# Shaping a nanobody interface against a HigA antidote protein

The target is a HigA family addiction module antidote protein from Pseudomonadota.

Target sequence: MRATTDQWNPHWAVHPGEHLAACIGSHGLSRERFARVADIPVETIDAIIGGQHPITLDIAVRIERSLGIMPDLWFILQSKWHRQQKAS

Starting nanobody, numbered sequentially rather than by an antibody scheme: QLQLQESGPGLVKPSETLSLTCTVSGGSINNQYNYWGWIRQPPGKGLEWIGHIYNGGLTRYEPSLENRVTISVDTSKNQFSLKLSSVTAADTAVYYCARGDFFTDEVHRGQGTLVTVSS

Co-folded model of the target and the binder:
């Protein structure tokens, strides 16, 4: 079943870094432990969470290997977030 | 097959809190690629998005409702809920719970439940 209206998809994009932080937390990991498991510098993780660094393909693959999340999720979130920032 | 079923009181007094629960069967609410939300249709009007919640707990709400709305999840019961405080007659509507998917534009929704705000 599908629903579509002028009001169905307002400005609802989630910040990709905020979503990543929530996913790390829901898996029971600190940022430091996630950094070690994913082989990503903690400084890079902090920069992603703060919006200063994109989630690149290499980073997305490392997230998949550590948290089981498909890389395409991050690219979709980043595209929606970028579109929302330009529209505002 | 995935099924979403709304439940809760059909009549709510003005100034009180509207409270609805959505029970999910045929799929897990703890899916990383889905998000769960509420929409409504006031009489004679189009569908209005209320808000949704992502896996991990982040929420997004319609700005005009943000001060009055809470969406939450109970994973142990495979349910999510809507609380809308300080209701008025303008909140009378058919309320639908819904599942979204990050990869498609399809939204799977329940049958809807009428909530009337009346003295």
């Amino acid at each position: 079943m599908r629903a579509t209206t002028d009001q169905w998809n307002p400005h609802w994009a989630v910040h990709p870094g905020e979503h990543l932080a929530a996913c790390i937390g829901s898996h029971g990991l600190s940022r430091e432990r996630f950094a070690r498991v994913a082989d990503i510098p903690v400084e890079t993780i902090d920069a992603i969470i703060g919006g200063q660094h994109p989630i690149t393909l290499d980073i997305a693959v490392r997230i998949e290997r550590s948290l089981g999340i498909m890389p395409d999720l991050w690219f979709i979130l980043q595209s929606k977030w970028h579109r929302q920032q330009k529209a505002s | 097959q995935l099924q979403l079923q709304e439940s809760g009181p059909g009549l709510v007094k003005p100034s009180e809190t509207l409270s609805l629960t959505c029970t999910v069967s045929g799929g897990s609410i703890n899916n990383q690629y889905n998000y769960w939300g509420w929409i409504r249709q006031p009489p004679g009007k189009g569908l209005e998005w209320i808000g949704h919640i992502y896996n991990g707990g982040l929420t997004r709400y319609e700005p005009s409702l943000e001060n009055r709305v809470t969406i939450s999840v109970d994973t142990s019961k495979n349910q999510f809920s809507l609380k809308l405080s300080s209701v008025t007659a303008a909140d009378t509507a058919v309320y639908y719970c819904a599942r979204g998917d990050f990869f498609t534009d399809e939204v799977h929704r329940g049958q809807g439940t009428l909530v009337t705000v009346s003295s």

All structures and outcomes below are a model's predictions, and none has been checked by measurement.

## CDR1 and CDR2 near the target's Gly68–Met70 loop

The first variant puts threonine in place of Tyr33 in CDR1 and leucine in place of Asn55 in CDR2. Tyr33 hydrogen-bonds to the target backbone at Gly68 and Met70 and rests against Ile69 and Met70, while Asn55 only grazes target His19.

The variant outperforms the start in silico and becomes the baseline. The pose shifts, Thr33 keeps little contact, and Leu55 meets target Ile69 and Leu73. The binder's Gln32 takes over the backbone bonds, so the pair probably gains nonpolar packing without leaving the loop unpartnered.

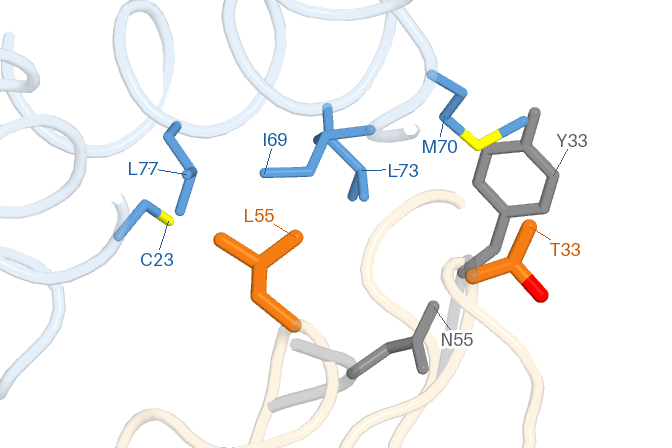
Threonine in place of Tyr33 and leucine in place of Asn55 near target Ile69, Met70 and Leu73, overlaid in the new pose with old side chains gray, new ones orange and target residues blue. Each close-up shows one of several predicted models, with close polar atoms joined by dashes; only those that persist from model to model count as bonds in the text.

## Across the CDR surface

Next come tyrosine in place of Leu58 in CDR2 and alanine in place of Asp105 in CDR3. Leu58 lies against a target helix at Ala22 and Cys23. Asp105 forms a salt bridge with target Lys80 and a backbone hydrogen bond to Thr5.

The predicted effect is strongly negative, and the baseline stays. The model cannot place this variant reliably. Crowding at the helix or removal of the charge pair could be responsible.

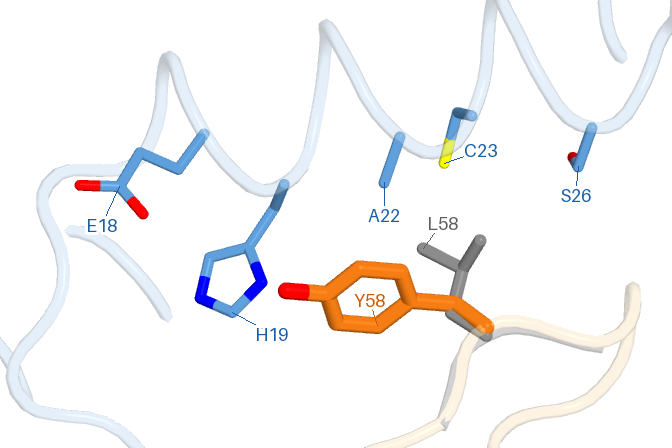
Tyrosine in place of Leu58, laid onto the baseline pose near target Ala22 and Cys23.

Another variant combines arginine in place of Tyr35 in CDR1 with two CDR3 edits, tyrosine in place of Phe102 and valine in place of Phe103. On the target, Tyr35 touches Trp12, Phe102 lies against Trp12, Leu73 and Leu77, and Phe103 meets Asp72.

This is a far poorer predicted binder and is set aside. Arg35 reaches target Trp8, Tyr102 contacts Leu77 and Lys80, and Val103 scarcely reaches Ile76. Added polarity and lost bulk may both suit this largely nonpolar surface badly.

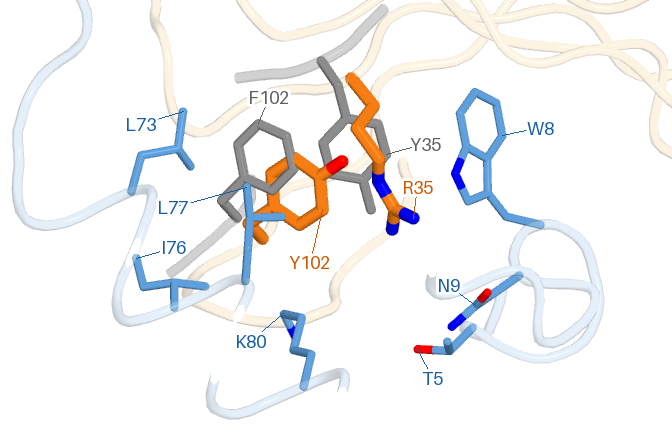
Tyrosine in place of Phe102 and arginine in place of Tyr35, with target Trp8, Leu77 and Lys80.

Threonine in place of Tyr61 changes a CDR2 residue that has no stable contact with the target. The edit is predicted to be about neutral and is not kept. Thr61 has no lasting contact either, which probably explains the indifference.

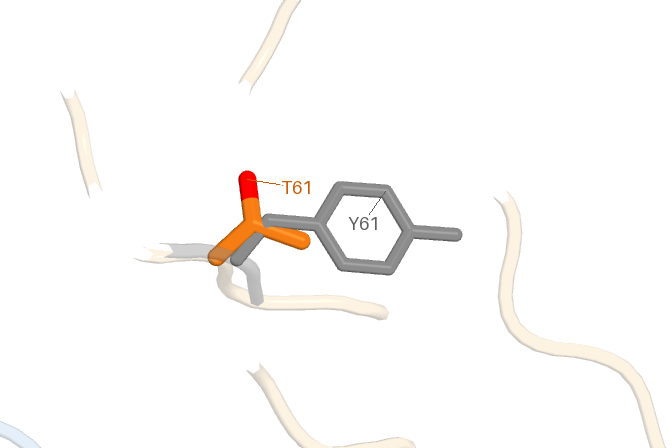
Threonine in place of Tyr61, with no target residue near enough to draw.

Serine in place of Leu58 is then paired with tyrosine in place of Glu106 in CDR3. Leu58 covers target Ala22 and Cys23, and Glu106 sits against target Arg2.

By the model, this variant is much less likely to bind, so neither edit is retained. No dependable pose emerges. Serine offers less nonpolar surface and tyrosine removes a negative charge beside an arginine, and either might matter.

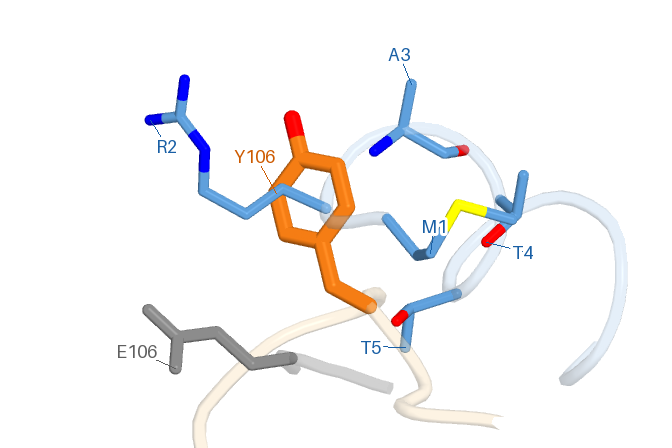
Tyrosine in place of Glu106, laid onto the baseline pose beside target Met1 through Thr5.

## CDR1 and the target's loops

Valine in place of Gln32 alters the CDR1 residue that hydrogen-bonds to the target backbone at Gly68 and Met70 and leans on Ile69 and Met70. The variant underperforms the baseline in silico and is dropped. Val32 merely brushes target Leu73. Its short side chain cannot form hydrogen bonds, which likely loosens the hold on the loop.

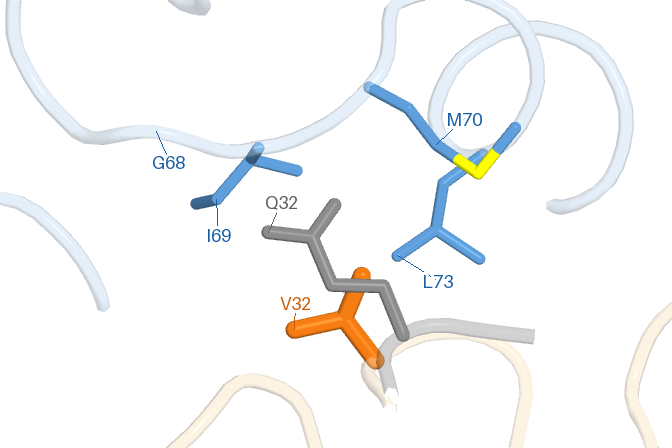
Valine in place of Gln32, with target Gly68, Ile69, Met70 and Leu73.

The next variant has isoleucine in place of Tyr35, which rests on target Trp12, and tyrosine in place of Glu106, which touches target Arg2.

The pair is predicted to be strongly deleterious and is not adopted. With no trustworthy pose, contacts cannot explain the result. Both variants carrying Tyr106 fare badly, but each has another edit that could be the cause.

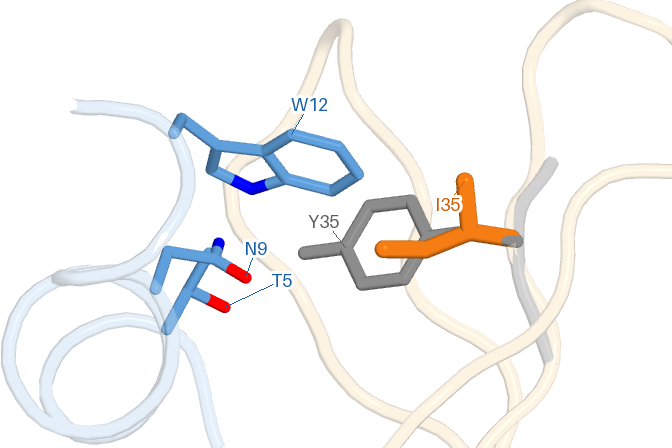
Isoleucine in place of Tyr35, laid onto the baseline pose near target Thr5, Asn9 and Trp12.

Methionine in place of Gln32 again changes the side chain bonded to target Gly68 and Met70. The result is a poorer predicted binder, leaving the baseline unchanged. Met32 still reaches target Ile69, but the hydrogen bonds disappear and binder Leu55 loses its own contact with Ile69. Since methionine is about as long as glutamine, the amide seems to be what counts in this baseline.

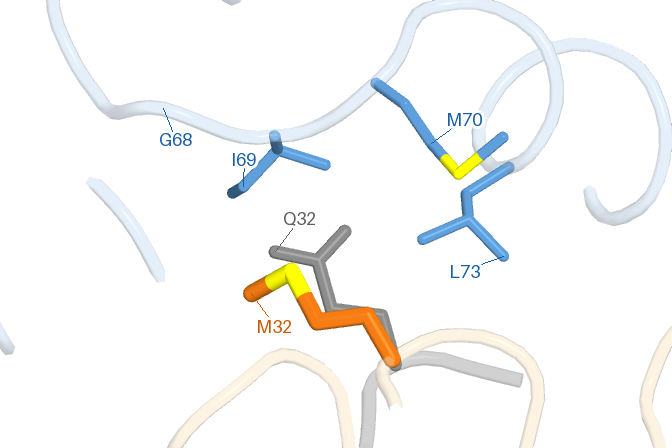
Methionine in place of Gln32, beside target Gly68, Ile69 and Met70.

Methionine in place of Gln32 is also tried with lysine in place of Tyr54. Gln32 holds the target loop, while Tyr54, in CDR2, contacts target Trp12 and hydrogen-bonds to His19.

This variant underperforms by a wide margin in silico and is discarded. Its placement on the target is uncertain. The drop exceeds that for methionine alone, suggesting that a flexible, charged lysine substitutes poorly for the tyrosine ring.

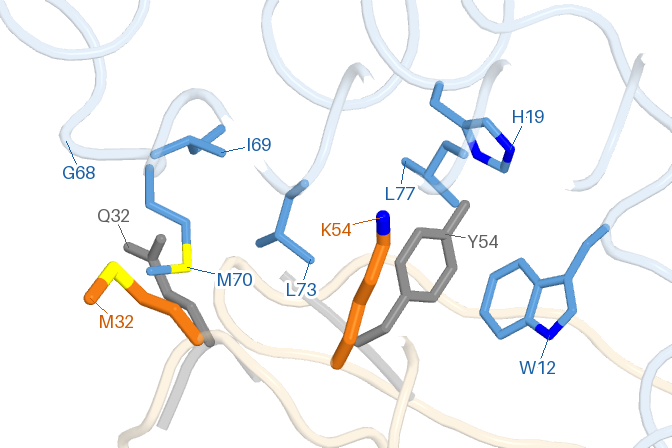
Methionine in place of Gln32 and lysine in place of Tyr54, laid onto the baseline pose near target Trp12, His19 and Met70.

## CDR3 and the target's Asp72–Lys80 helix

Leucine in place of Phe103 changes a ring that lies against target Asp72. The edit is predicted to be beneficial and enters the baseline. Leu103 settles on target Ile76, and binder Leu55 and Leu58 gain contacts along the target's Glu18–Cys23 stretch, although some packing on Trp8, Trp12 and Met70 is lost. An aliphatic side chain beside isoleucine is plausibly a better match than a ring beside aspartate.

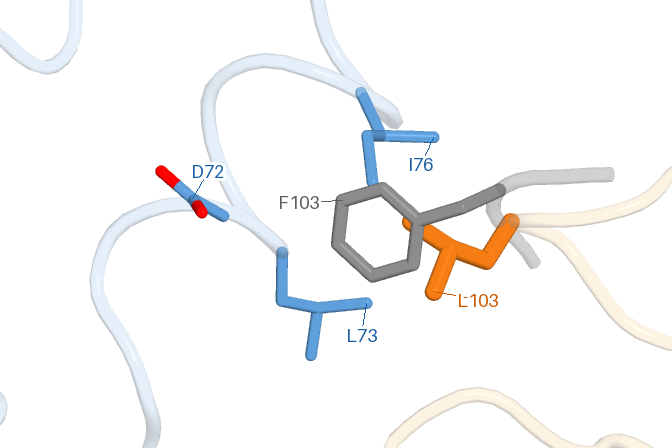
Leucine in place of Phe103, with target Asp72, Leu73 and Ile76.

One position earlier comes leucine in place of Phe102, which now rests on target Leu77 and Lys80 and makes a backbone hydrogen bond to the latter. The predicted effect is strongly negative, so phenylalanine stays. Leu102 touches target Leu73 and Leu77 but loses both interactions with Lys80. The broad ring may be needed to seat CDR3 against this helix.

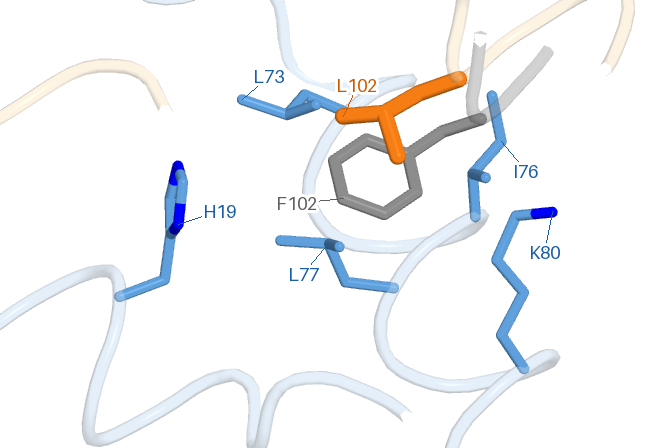
Leucine in place of Phe102, among target Leu73, Leu77 and Lys80.

## The base of CDR1 and target Trp8

Aspartate in place of Gly37 adds a side chain where the binder only skims target Trp8. The model rates this variant much less likely to bind, and it is not kept. Asp37 hardly touches Trp8 either, but the pose shifts and binder Gln32 loses its bonds to target Gly68 and Met70. A charged group may be hard to accommodate here, with effects that spread across the interface.

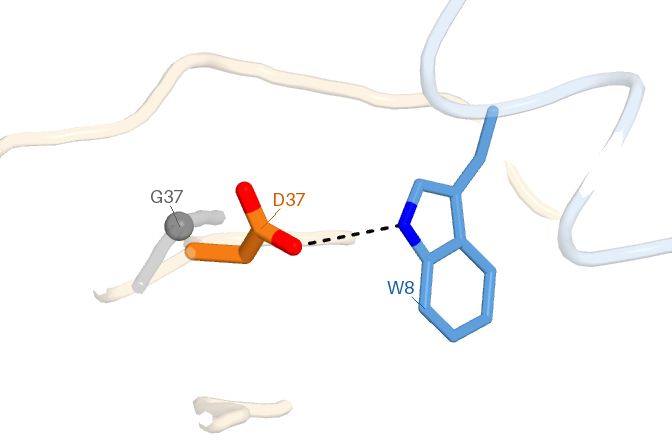
Aspartate in place of Gly37, next to target Trp8.

## Where the CDRs meet the target's loops and helices

The next variant brings together alanine in place of Gln32, tyrosine in place of Thr33 and lysine in place of Arg60 in CDR2. Gln32 bonds to the target backbone at Gly68 and Met70, and Thr33 lightly touches Met70 and Leu73. Arg60 contacts target Val14 and forms a salt bridge with Glu18.

This is a better predicted binder, and all three edits pass into the baseline. In a shifted pose, Tyr33 covers target Ile69, Met70 and Leu73 and hydrogen-bonds to the Met70 backbone. Ala32 touches target Ile69 and bonds through its own backbone to His19, while Lys60 lies on Trp12. Tyrosine appears to take over the hold on the loop, making glutamine dispensable, though the edits' contributions are not separated here.

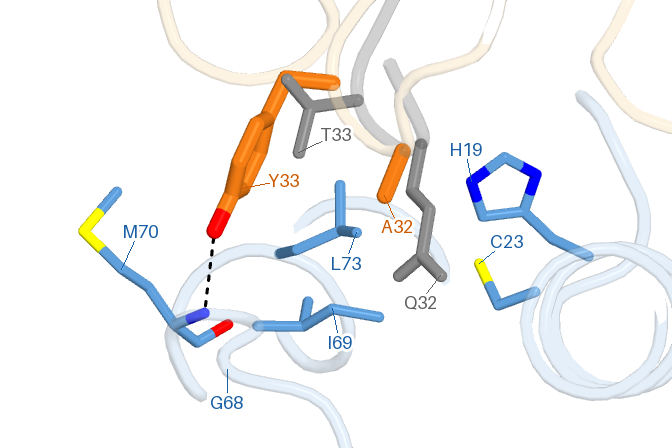
Alanine in place of Gln32 and tyrosine in place of Thr33, overlaid in the new pose with target His19, Ile69, Met70 and Leu73.

In CDR2, alanine in place of Tyr54 accompanies phenylalanine in place of Leu55. Tyr54 now touches target Val14, and Leu55 lies along Ala22, Cys23 and Ser26.

The pair is predicted to be deleterious and is left out. Phe55 keeps the helix contacts and adds target His19, but Ala54 scarcely reaches Val14 and binder Phe102 loses His19. Removing one ring may leave a gap, or adding the other may displace its neighbors.

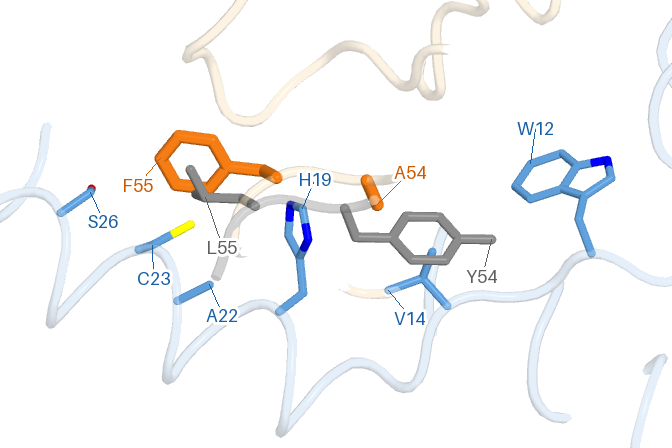
Phenylalanine in place of Leu55 and alanine in place of Tyr54, with target Val14, His19, Ala22 and Ser26.

Glycine in place of His52 in CDR2 is combined with isoleucine in place of Phe102. His52 leans on target Trp12, while Phe102 spans Val14, His19, Leu73 and Leu77.

The variant falls far short of the baseline in silico and is rejected. Gly52 has no stable contact, and Ile102 packs only against target Ile76, though its backbone bond to Lys80 survives. The pose moves, and binder Ala32 and Tyr33 lose target Ile69. Losing both rings probably removes support for the earlier arrangement.

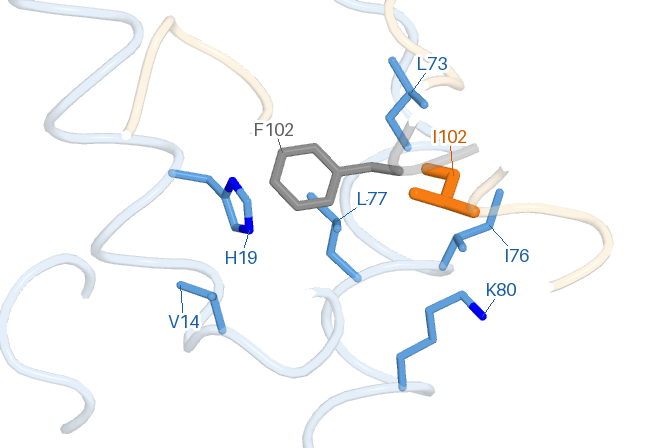
Isoleucine in place of Phe102, with target Val14, His19, Ile76 and Lys80.

Valine in place of Tyr33 changes the residue that covers target Ile69, Met70 and Leu73 and bonds to the Met70 backbone. The predicted effect is negative, so tyrosine remains. Val33 makes no lasting contact, and binder Leu103 loses target Ile76. This single edit suggests that tyrosine's reach and hydrogen bonding matter when alanine occupies position 32.

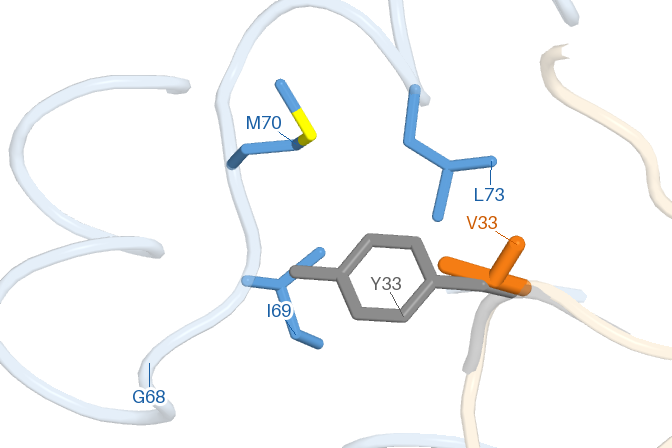
Valine in place of Tyr33, near target Gly68, Ile69, Met70 and Leu73.

## The interface as a whole

The best design has alanine in place of Gln32, leucine in place of Asn55, lysine in place of Arg60 and leucine in place of Phe103, with tyrosine back at position 33. It is a far better predicted binder than the start, and the model is confident in its interface.

Final sequence: QLQLQESGPGLVKPSETLSLTCTVSGGSINNAYNYWGWIRQPPGKGLEWIGHIYLGGLTKYEPSLENRVTISVDTSKNQFSLKLSSVTAADTAVYYCARGDFLTDEVHRGQGTLVTVSS

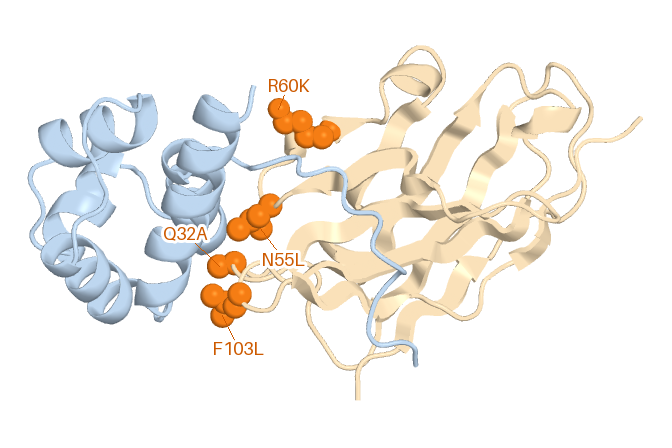
The whole final complex, with the target pale blue, the binder pale orange and side chains that differ from the start as orange spheres.

The predictions favor a binder that covers the target's helices with nonpolar side chains. Phenylalanine at binder position 102 bridges target His19, Leu73 and Leu77, and every variant replacing it fares much worse. Leucine is preferred at 103, against target Ile76. Leucine also fits at 55, along target Ala22, Cys23 and Ser26, though it is never tested alone.

The model also favors a hydrogen-bonding side chain for the target backbone around Met70, supplied by binder Tyr33 or, in its absence, Gln32. With less certainty, it supports keeping binder His52 and Tyr54 against target Trp12 and Val14, and Asp105 paired with target Lys80. Variants that change binder Tyr35, Leu58 or Glu106 do poorly, but only combined edits test them. The clearest things to avoid, by these predictions, are aspartate in place of Gly37, an aliphatic side chain at 102, and leaving the target's Met70 loop without a hydrogen-bond partner.